The starting design was a 126-residue nanobody directed against an acyl-homoserine-lactone synthase from Rhodobacterales. All structures and binding outcomes here were predicted by computation, and none was measured.

Target sequence: MDRPLKYKQTYPLPEGFPELTPANGTSRAPNTLARLEIFAVKSSPPTSRGDIGNIRATTLNFRNIYEYGTLLAKYLETRKSIFIDQLKWQVGEADGMEFDQYDTPACRWVVLHEFGEVLGGVRLLPTTAECGVYSYMLRDAQRGILKGIPSDVLFIDAPVKHSVWEASRFFVAKDVASSRRLLVQQELFHQMTTVAMEGGATSILGIVPSVWARWSRRLNINASPVGAKFSIDGTVSQSVLFNIHK

Starting nanobody: DVQLVESGGGLVQAGGSLRLSCAASGFTIRSNFIYWGRQAPGKGREWVSGIYWNIDITAYASSVKGRFTISRDNAKNTLYLQMNNLKPEDTALYYCVKILPNTWIDRNGYSPDAYWGQGTQVTVSS

Here is the predicted structure of the unmutated complex.
Amino acid sequence: MDRPLKYKQTYPLPEGFPELTPANGTSRAPNTLARLEIFAVKSSPPTSRGDIGNIRATTLNFRNIYEYGTLLAKYLETRKSIFIDQLKWQVGEADGMEFDQYDTPACRWVVLHEFGEVLGGVRLLPTTAECGVYSYMLRDAQRGILKGIPSDVLFIDAPVKHSVWEASRFFVAKDVASSRRLLVQQELFHQMTTVAMEGGATSILGIVPSVWARWSRRLNINASPVGAKFSIDGTVSQSVLFNIHK
Amino acid sequence: DVQLVESGGGLVQAGGSLRLSCAASGFTIRSNFIYWGRQAPGKGREWVSGIYWNIDITAYASSVKGRFTISRDNAKNTLYLQMNNLKPEDTALYYCVKILPNTWIDRNGYSPDAYWGQGTQVTVSS
């Protein structure tokens, strides 16, 4: 494998390197449904986990990626397809992949896939994570290091606790058939909570659109608001804490 | 039925202290998110301090941090706010709020899915 060349260059990070929503995009303000797809119920209410058929869940980290061929690359390419190509987020990309300063050895990438295709994914990062000056997205927003998320995003000092993990980049791929999207969303959420619990978490911290709060009641998901609602590019969002204990 | 009853307000000189209580009934405070808000005369509501039970973290608005301390007594099902070094700008109606899960809170502390106490008046004179 050739050595990386990026250590020999000084690349300024993009101004306003926003992670969740660009501040003032000329982008697709009216369509927020792609962000809400985990929470949009188009079929019968969930009663139990359905038959997932050939869907596989794989949790990747820097130590195990050799075991899964090109899966990490395909996951990062799918992130670009969703967050940059479809949602027009102004986030960084390189070589056809979307990734940022929070894709570190401390994180876990939970990937749903079938026959070599990525169906969905989510990134988990322990709130105890550190890499250079960076911790996790919500903490760094509060510290003023991460732009694009308000520094008052949380009511609390951002937790640094073994029992709290951050979730980000939750998506279902656009190619997933409408009839299967609910099943993929539910399985991804289940796997996300399982992986976090295996890491010692009792709670998951994240930013969701505010409409999700009422929708999640119908799915029996227990989430508490931990920040006031705020608006990014016309989308009203808020920080929540998912209780995954039990 | 859910009730929140605040007490402990009153008139106090600047630099003084008060301890507010919020007695809860109809639910167990250990299992819920509860916070103190306040509303000064002629101003909007302001979030003051809260407790997140499931991660055992307390939170404070920047205007009161270091001066106010939130605490609880689970046996009495009561939330407390110890207010020290009071200033005239702390004059307000103080109330406690129980927030239901799966809702939102705005920057003024309003939530559509909440139970509110009636409040207790705190007046800080010069």
């Amino acid at each position: 494998m050739d050595r990386p060349l990026k250590y020999k260059q000084t690349y300024p990070l993009p101004e306003g390197f926003p992670e969740l929503t660009p501040a003032n995009g000329t982008s697709r303000a009216p369509n927020t449904l792609a962000r809400l797809e985990i929470f949009a119920v188009k079929s019968s209410p969930p009663t139990s986990r359905g038959d997932i058929g050939n869907i596989r869940a794989t949790t990747l980290n820097f130590r195990n990626i050799y075991e899964y061929g090109t899966l990490l690359a395909k996951y990062l390419e799918t992130r670009k397809s969703i967050f940059i190509d479809q949602l027009k987020w102004q986030v960084g990309e390189a070589d056809g992949m979307e990734f940022d300063q929070y894709d570190t050895p401390a994180c876990r990438w939970v990937v749903l896939h079938e026959f070599g295709e990525v169906l969905g994914g989510v990134r988990l990062l322990p709130t105890t994570a550190e890499c250079g000056v960076y911790s996790y997205m919500l903490r760094d927003a509060q510290r003023g290091i991460l732009k694009g998320i308000p520094s008052d995003v949380l009511f609390i000092d951002a937790p640094v606790k073994h029992s709290v993990w951050e979730a980000s980049r939750f998506f279902v791929a656009k190619d997933v058939a409408s009839s299967r999207r609910l099943l993929v969303q539910q399985e991804l959420f289940h796997q996300m909570t399982t992986v976090a619990m295996e890491g010692g978490a009792t709670s998951i911290l994240g930013i969701v659109p505010s409409v999700w709060a009422r929708w999640s009641r119908r799915l029996n998901i227990n989430a508490s608001p931990v920040g006031a609602k705020f608006s990014i590019d016309g989308t009203v969002s808020q920080s929540v804490l998912f209780n995954i204990h039990k | 039925d859910v009730q929140l009853v605040e007490s402990g307000g009153g008139l106090v000189q600047a630099g003084g202290s008060l301890r507010l209580s919020c007695a809860a009934s109809g639910f167990t405070i250990r299992s819920n998110f509860i916070y103190w808000g306040r509303q000064a005369p002629g101003k909007g509501r302001e979030w003051v301090s809260g407790i997140y039970w499931n991660i055992d973290i307390t939170a404070y608005a920047s205007s009161v941090k270091g001066r106010f301390t939130i605490s609880r007594d689970n046996a009495k099902n009561t939330l407390y706010l110890q207010m020290n070094n009071l200033k005239p700008e702390d004059t307000a109606l103080y109330y406690c709020v129980k927030i239901l899960p799966n809702t939102w809170i705005d920057r003024n502390g309003y939530s559509p899915d909440a139970y509110w106490g009636q409040g207790t008046q705190v007046t800080v004179s010069s």

Residues are numbered sequentially along each chain, without an antibody scheme. The binder's CDR2 lay across target I156, V226 and L241, while framework W47 rested on target F155 and framework K65 paired with target D157. CDR3 reached from the helix bearing target S216 and R217 to target P225 and K229.

## Mutant 1

The swaps were S to D at position 31, N to D at position 54 and I to V at position 105. S31 (CDR1) had no stable contact, and N54 (CDR2) grazed target T202, S203 and N243. I105 (CDR3) lay against target F155 and P225 and shared a backbone hydrogen bond with K229.

Computed binding went up, making this the best design so far. In a shifted pose, the backbone of D31 hydrogen-bonded to target N222 and N243, and V105 kept its predecessor's contacts. D54 formed a salt bridge with target K161 and a hydrogen bond with S163. Placing an acid beside that lysine plausibly helped, although this mutant could not separate the swaps.

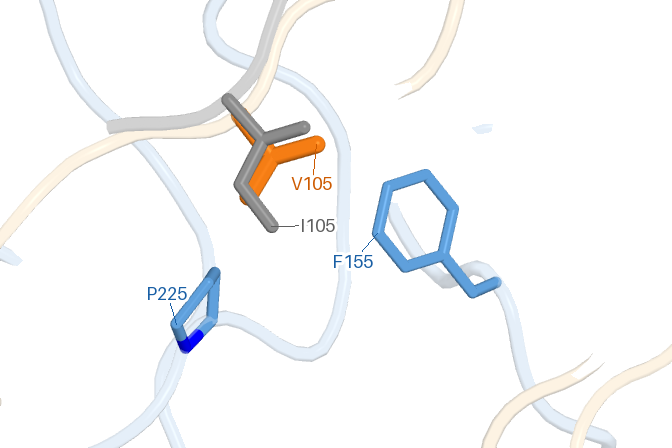
I to V at position 105 beside target F155 and P225, with the old binder laid onto the new pose, the old side chain gray, the new one orange and target residues blue. Throughout, dashed lines are the polar contacts of just the one model drawn; the text counts only contacts that most of the models share.

## Mutant 2

The swap was D to Y at position 31, where the backbone had bonded to target N222 and N243. Predicted affinity was lower. Y31 found no lasting partner, the pose moved, and the salt bridge from binder D54 to target K161 disappeared. The bulky ring may have disturbed the seating of CDR1, and D31 was retained.

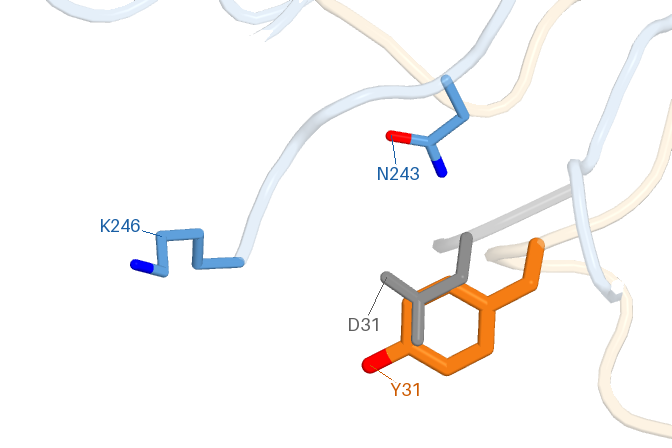
D to Y at position 31, with target N243 and K246.

## Mutant 3

A swap of D to S at position 31 restored the starting residue at the same contact with target N222 and N243. It underperformed the best design so far in silico and was dropped. S31 lacked the backbone bonds, and binder D54 lost target S163. Since a small and a large replacement both gave up those bonds, aspartate probably held the loop in position to make them.

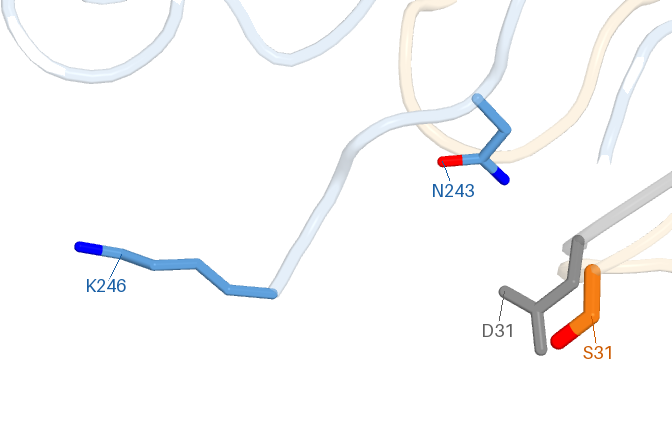
D to S at position 31, with target N243 and K246.

## Mutant 4

This mutant combined I to F at position 29 with W to M at position 104. I29 (CDR1) had no regular target contact, and W104 (CDR3) leaned only on target K229.

The pair was predicted to strengthen binding and gave the new best design so far. F29 stayed off the target, whereas M104 touched target S210, S237 and Q238 as well as K229. A flexible chain may fit this polar patch more closely than a rigid indole, but an indirect effect of F29 could not be excluded.

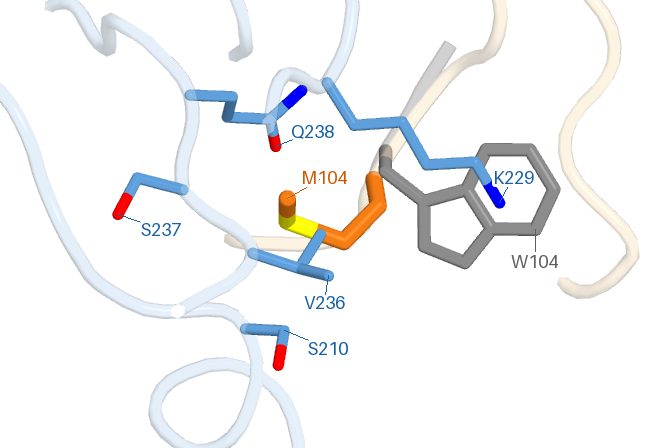
W to M at position 104, with target S210, K229, V236, S237 and Q238.

## Mutant 5

The swaps were A to W at position 59, N to I at position 102 and V to D at position 105. A59 (CDR2) sat against target F155 and I156. N102 (CDR3) hydrogen-bonded to target S216 and the backbones of I221 and A223, while V105 covered target F155 and P225 and bonded to the K229 backbone.

Computed binding went down, and none was kept. The pose shifted, and although W59 added a bond to the target F155 backbone, I102 made only nonpolar contact with target A213 and P225, and D105 merely brushed target R214. Removing an amide from polar partners and bringing charge to a hydrophobic patch were both plausible costs.

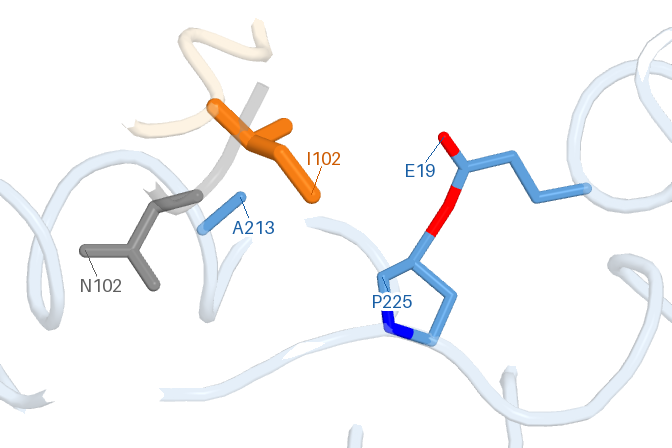
N to I at position 102, with target E19, A213 and P225 and the old binder laid onto the new pose.

## Mutant 6

Here the swaps were W to L at position 53 and N to Y at position 102. W53 (CDR2) hydrogen-bonded to target S203 and lay against S224, L241, F242 and N243, and N102 held the bonds described above.

Predicted affinity was far lower, so both were discarded. L53 made no persistent contact. Y102 kept bonds to target I221 and A223 but not to S216, and in the altered pose binder D31 lost its backbone bonds. Losing the broad indole surface probably mattered, though the tyrosine may have shared the blame.

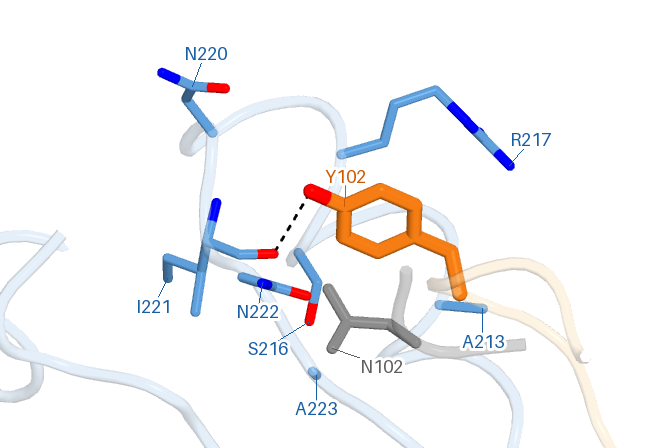
N to Y at position 102, with target A213, S216, R217, N220, I221, N222 and A223.

## Mutant 7

The swap was F to A at position 33, a CDR1 site whose ring rested on target S224. The mutant outperformed its parent in silico and became the best design so far. A33 scarcely reached S224, while the backbone of binder T103 gained a hydrogen bond to target Q238. Removing the ring may have let CDR3 settle, although the contacts explained the gain only in part.

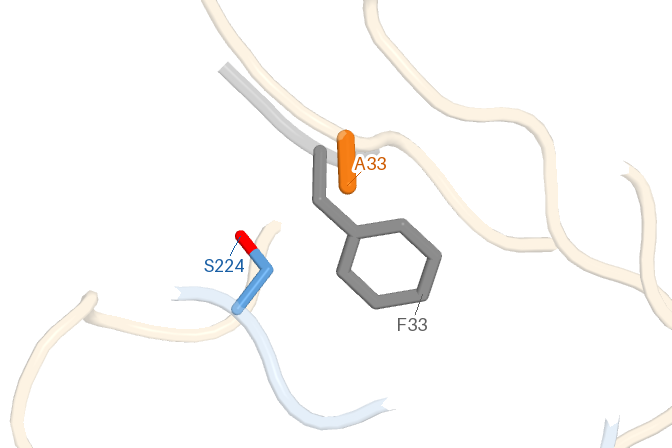
F to A at position 33, with target S224.

## Mutant 8

The CDR3 swaps were L to V at position 100, Y to D at position 110 and P to D at position 112. None of the old residues consistently touched the target. Computed binding was about the same, and the swaps were not adopted. V100 skimmed target R217, and neither aspartate found a partner. New contacts from binder T103 to target R217 and binder M104 to target V236 brought no evident benefit.

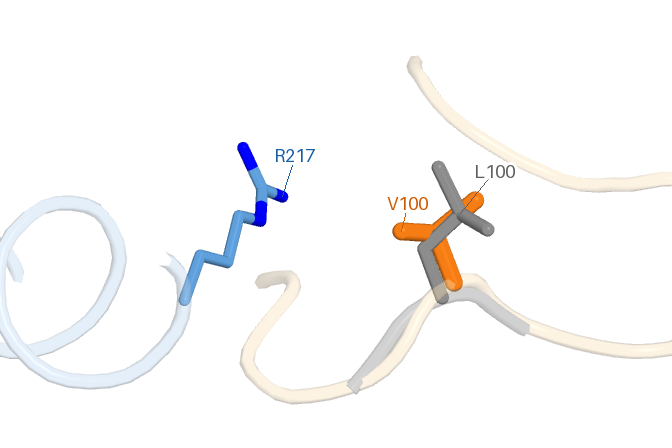
L to V at position 100, with target R217.

## Mutant 9

This mutant joined L to V at position 100, Y to D at position 110 and S to A at position 111, all sites without steady contacts. Predicted affinity hardly moved, leaving the best design so far in place. V100 again grazed target R217, and binder D113 regained a salt bridge to it. D110 and A111 remained off the target, which probably explained their tolerance.

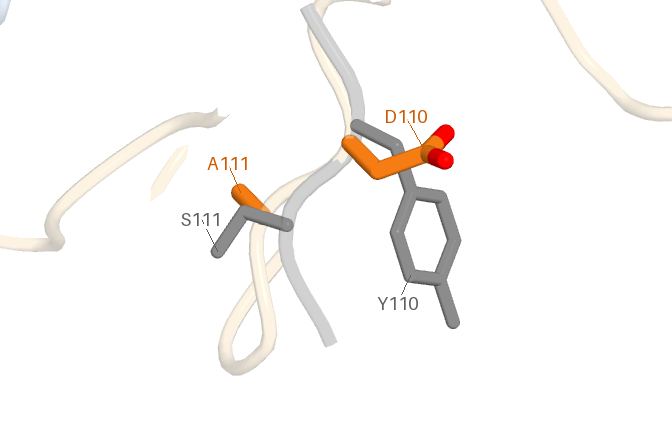
Y to D at position 110 and S to A at position 111, with no target residue close enough to draw.

## Mutant 10

The swap was M to L at position 104, which touched target S210, K229, S237 and Q238. It performed comparably in silico, and M104 stayed. L104 kept these contacts except for S237, suggesting that either medium-sized, nonaromatic side chain could fill the site.

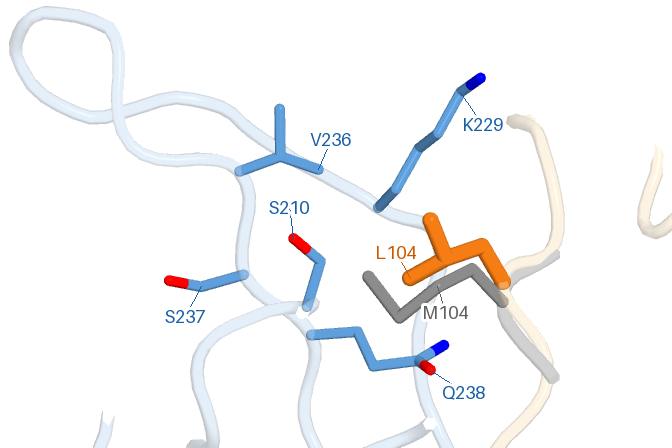
M to L at position 104, with target S210, K229, V236, S237 and Q238.

## Mutant 11

A swap of W to Q at position 53 replaced the ring that bonded to target S203 and covered S224, L241, F242 and N243. It was predicted to weaken binding and was not kept. Q53 offered only a hydrogen bond to target N222, and binder D31 lost its bond to target N243. Like leucine, glutamine apparently lacked the flat surface needed to span these strands.

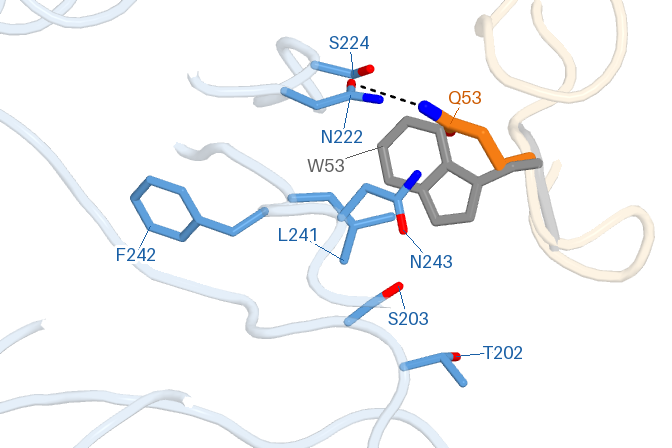
W to Q at position 53, with target T202, S203, N222, S224, L241, F242 and N243.

## Mutant 12

The swaps were I to V at position 34 (CDR1) and L to V at position 100, neither site having a stable contact. Computed binding stayed roughly level, and neither was carried forward. V34 remained off the target and V100 only brushed target R217, so these conservative swaps probably changed little at the interface.

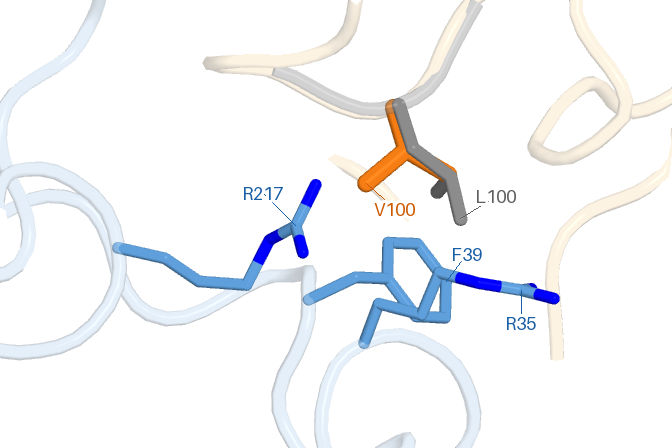
L to V at position 100, with target R35, F39 and R217 and the old binder laid onto the new pose.

## Mutant 13

The swap of Y to D at position 110, a site without lasting contact, was made alone. Predicted affinity was essentially unchanged, and Y110 was retained. D110 had no partner, and the salt bridge from binder D113 to target R217 again returned without apparent benefit.

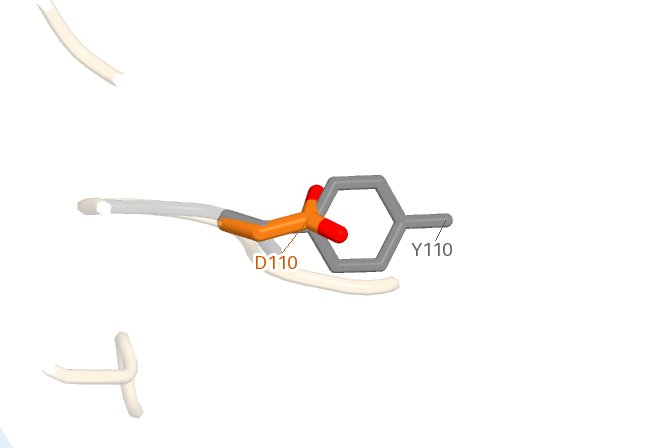
Y to D at position 110, with no target residue close enough to draw.

## Mutant 14

The swap was R to S at position 30, a CDR1 residue that did not steadily engage the target. The mutant roughly matched the best design so far in silico and did not replace it. S30 also made no contact, suggesting that the charge here mattered little.

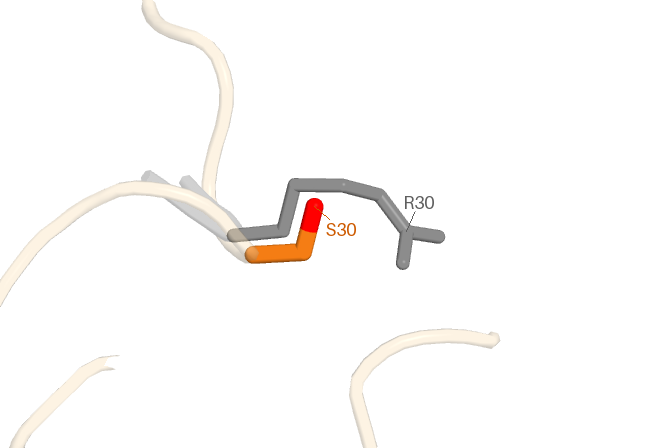
R to S at position 30, with no target residue close enough to draw.

## Final design and target preferences

Mutant 7 was the best overall, carrying F29, D31, A33, D54, M104 and V105. Its predicted affinity was far higher than that of the starting design, and its interface was modelled with confidence.

Final nanobody: DVQLVESGGGLVQAGGSLRLSCAASGFTFRDNAIYWGRQAPGKGREWVSGIYWDIDITAYASSVKGRFTISRDNAKNTLYLQMNNLKPEDTALYYCVKILPNTMVDRNGYSPDAYWGQGTQVTVSS

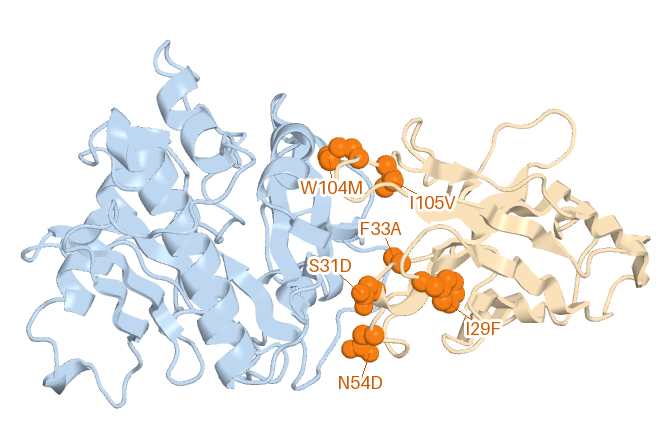
The whole final complex, with the target pale blue, the binder pale orange and side chains that differ from the start as orange spheres.

Single swaps showed that the predictions favored tryptophan at binder position 53 across target S203, L241 and F242, aspartate at 31 beside target N222 and N243, and alanine over phenylalanine at 33. Methionine and leucine served about equally at 104.

Less directly, the models favored aspartate at 54 facing target K161, asparagine at 102 near target S216, and a nonpolar residue at 105 on target F155 and P225. Binder W47, Y52, I57 and A59 completed the hydrophobic cover around target F155 and I156. The swaps tried at 30, 34, 100 and 110 to 112 made little difference. The predictions argued against shrinking W53, replacing D31 or restoring bulk at 33, and more tentatively against losing the amide at 102 or placing an acid at 105.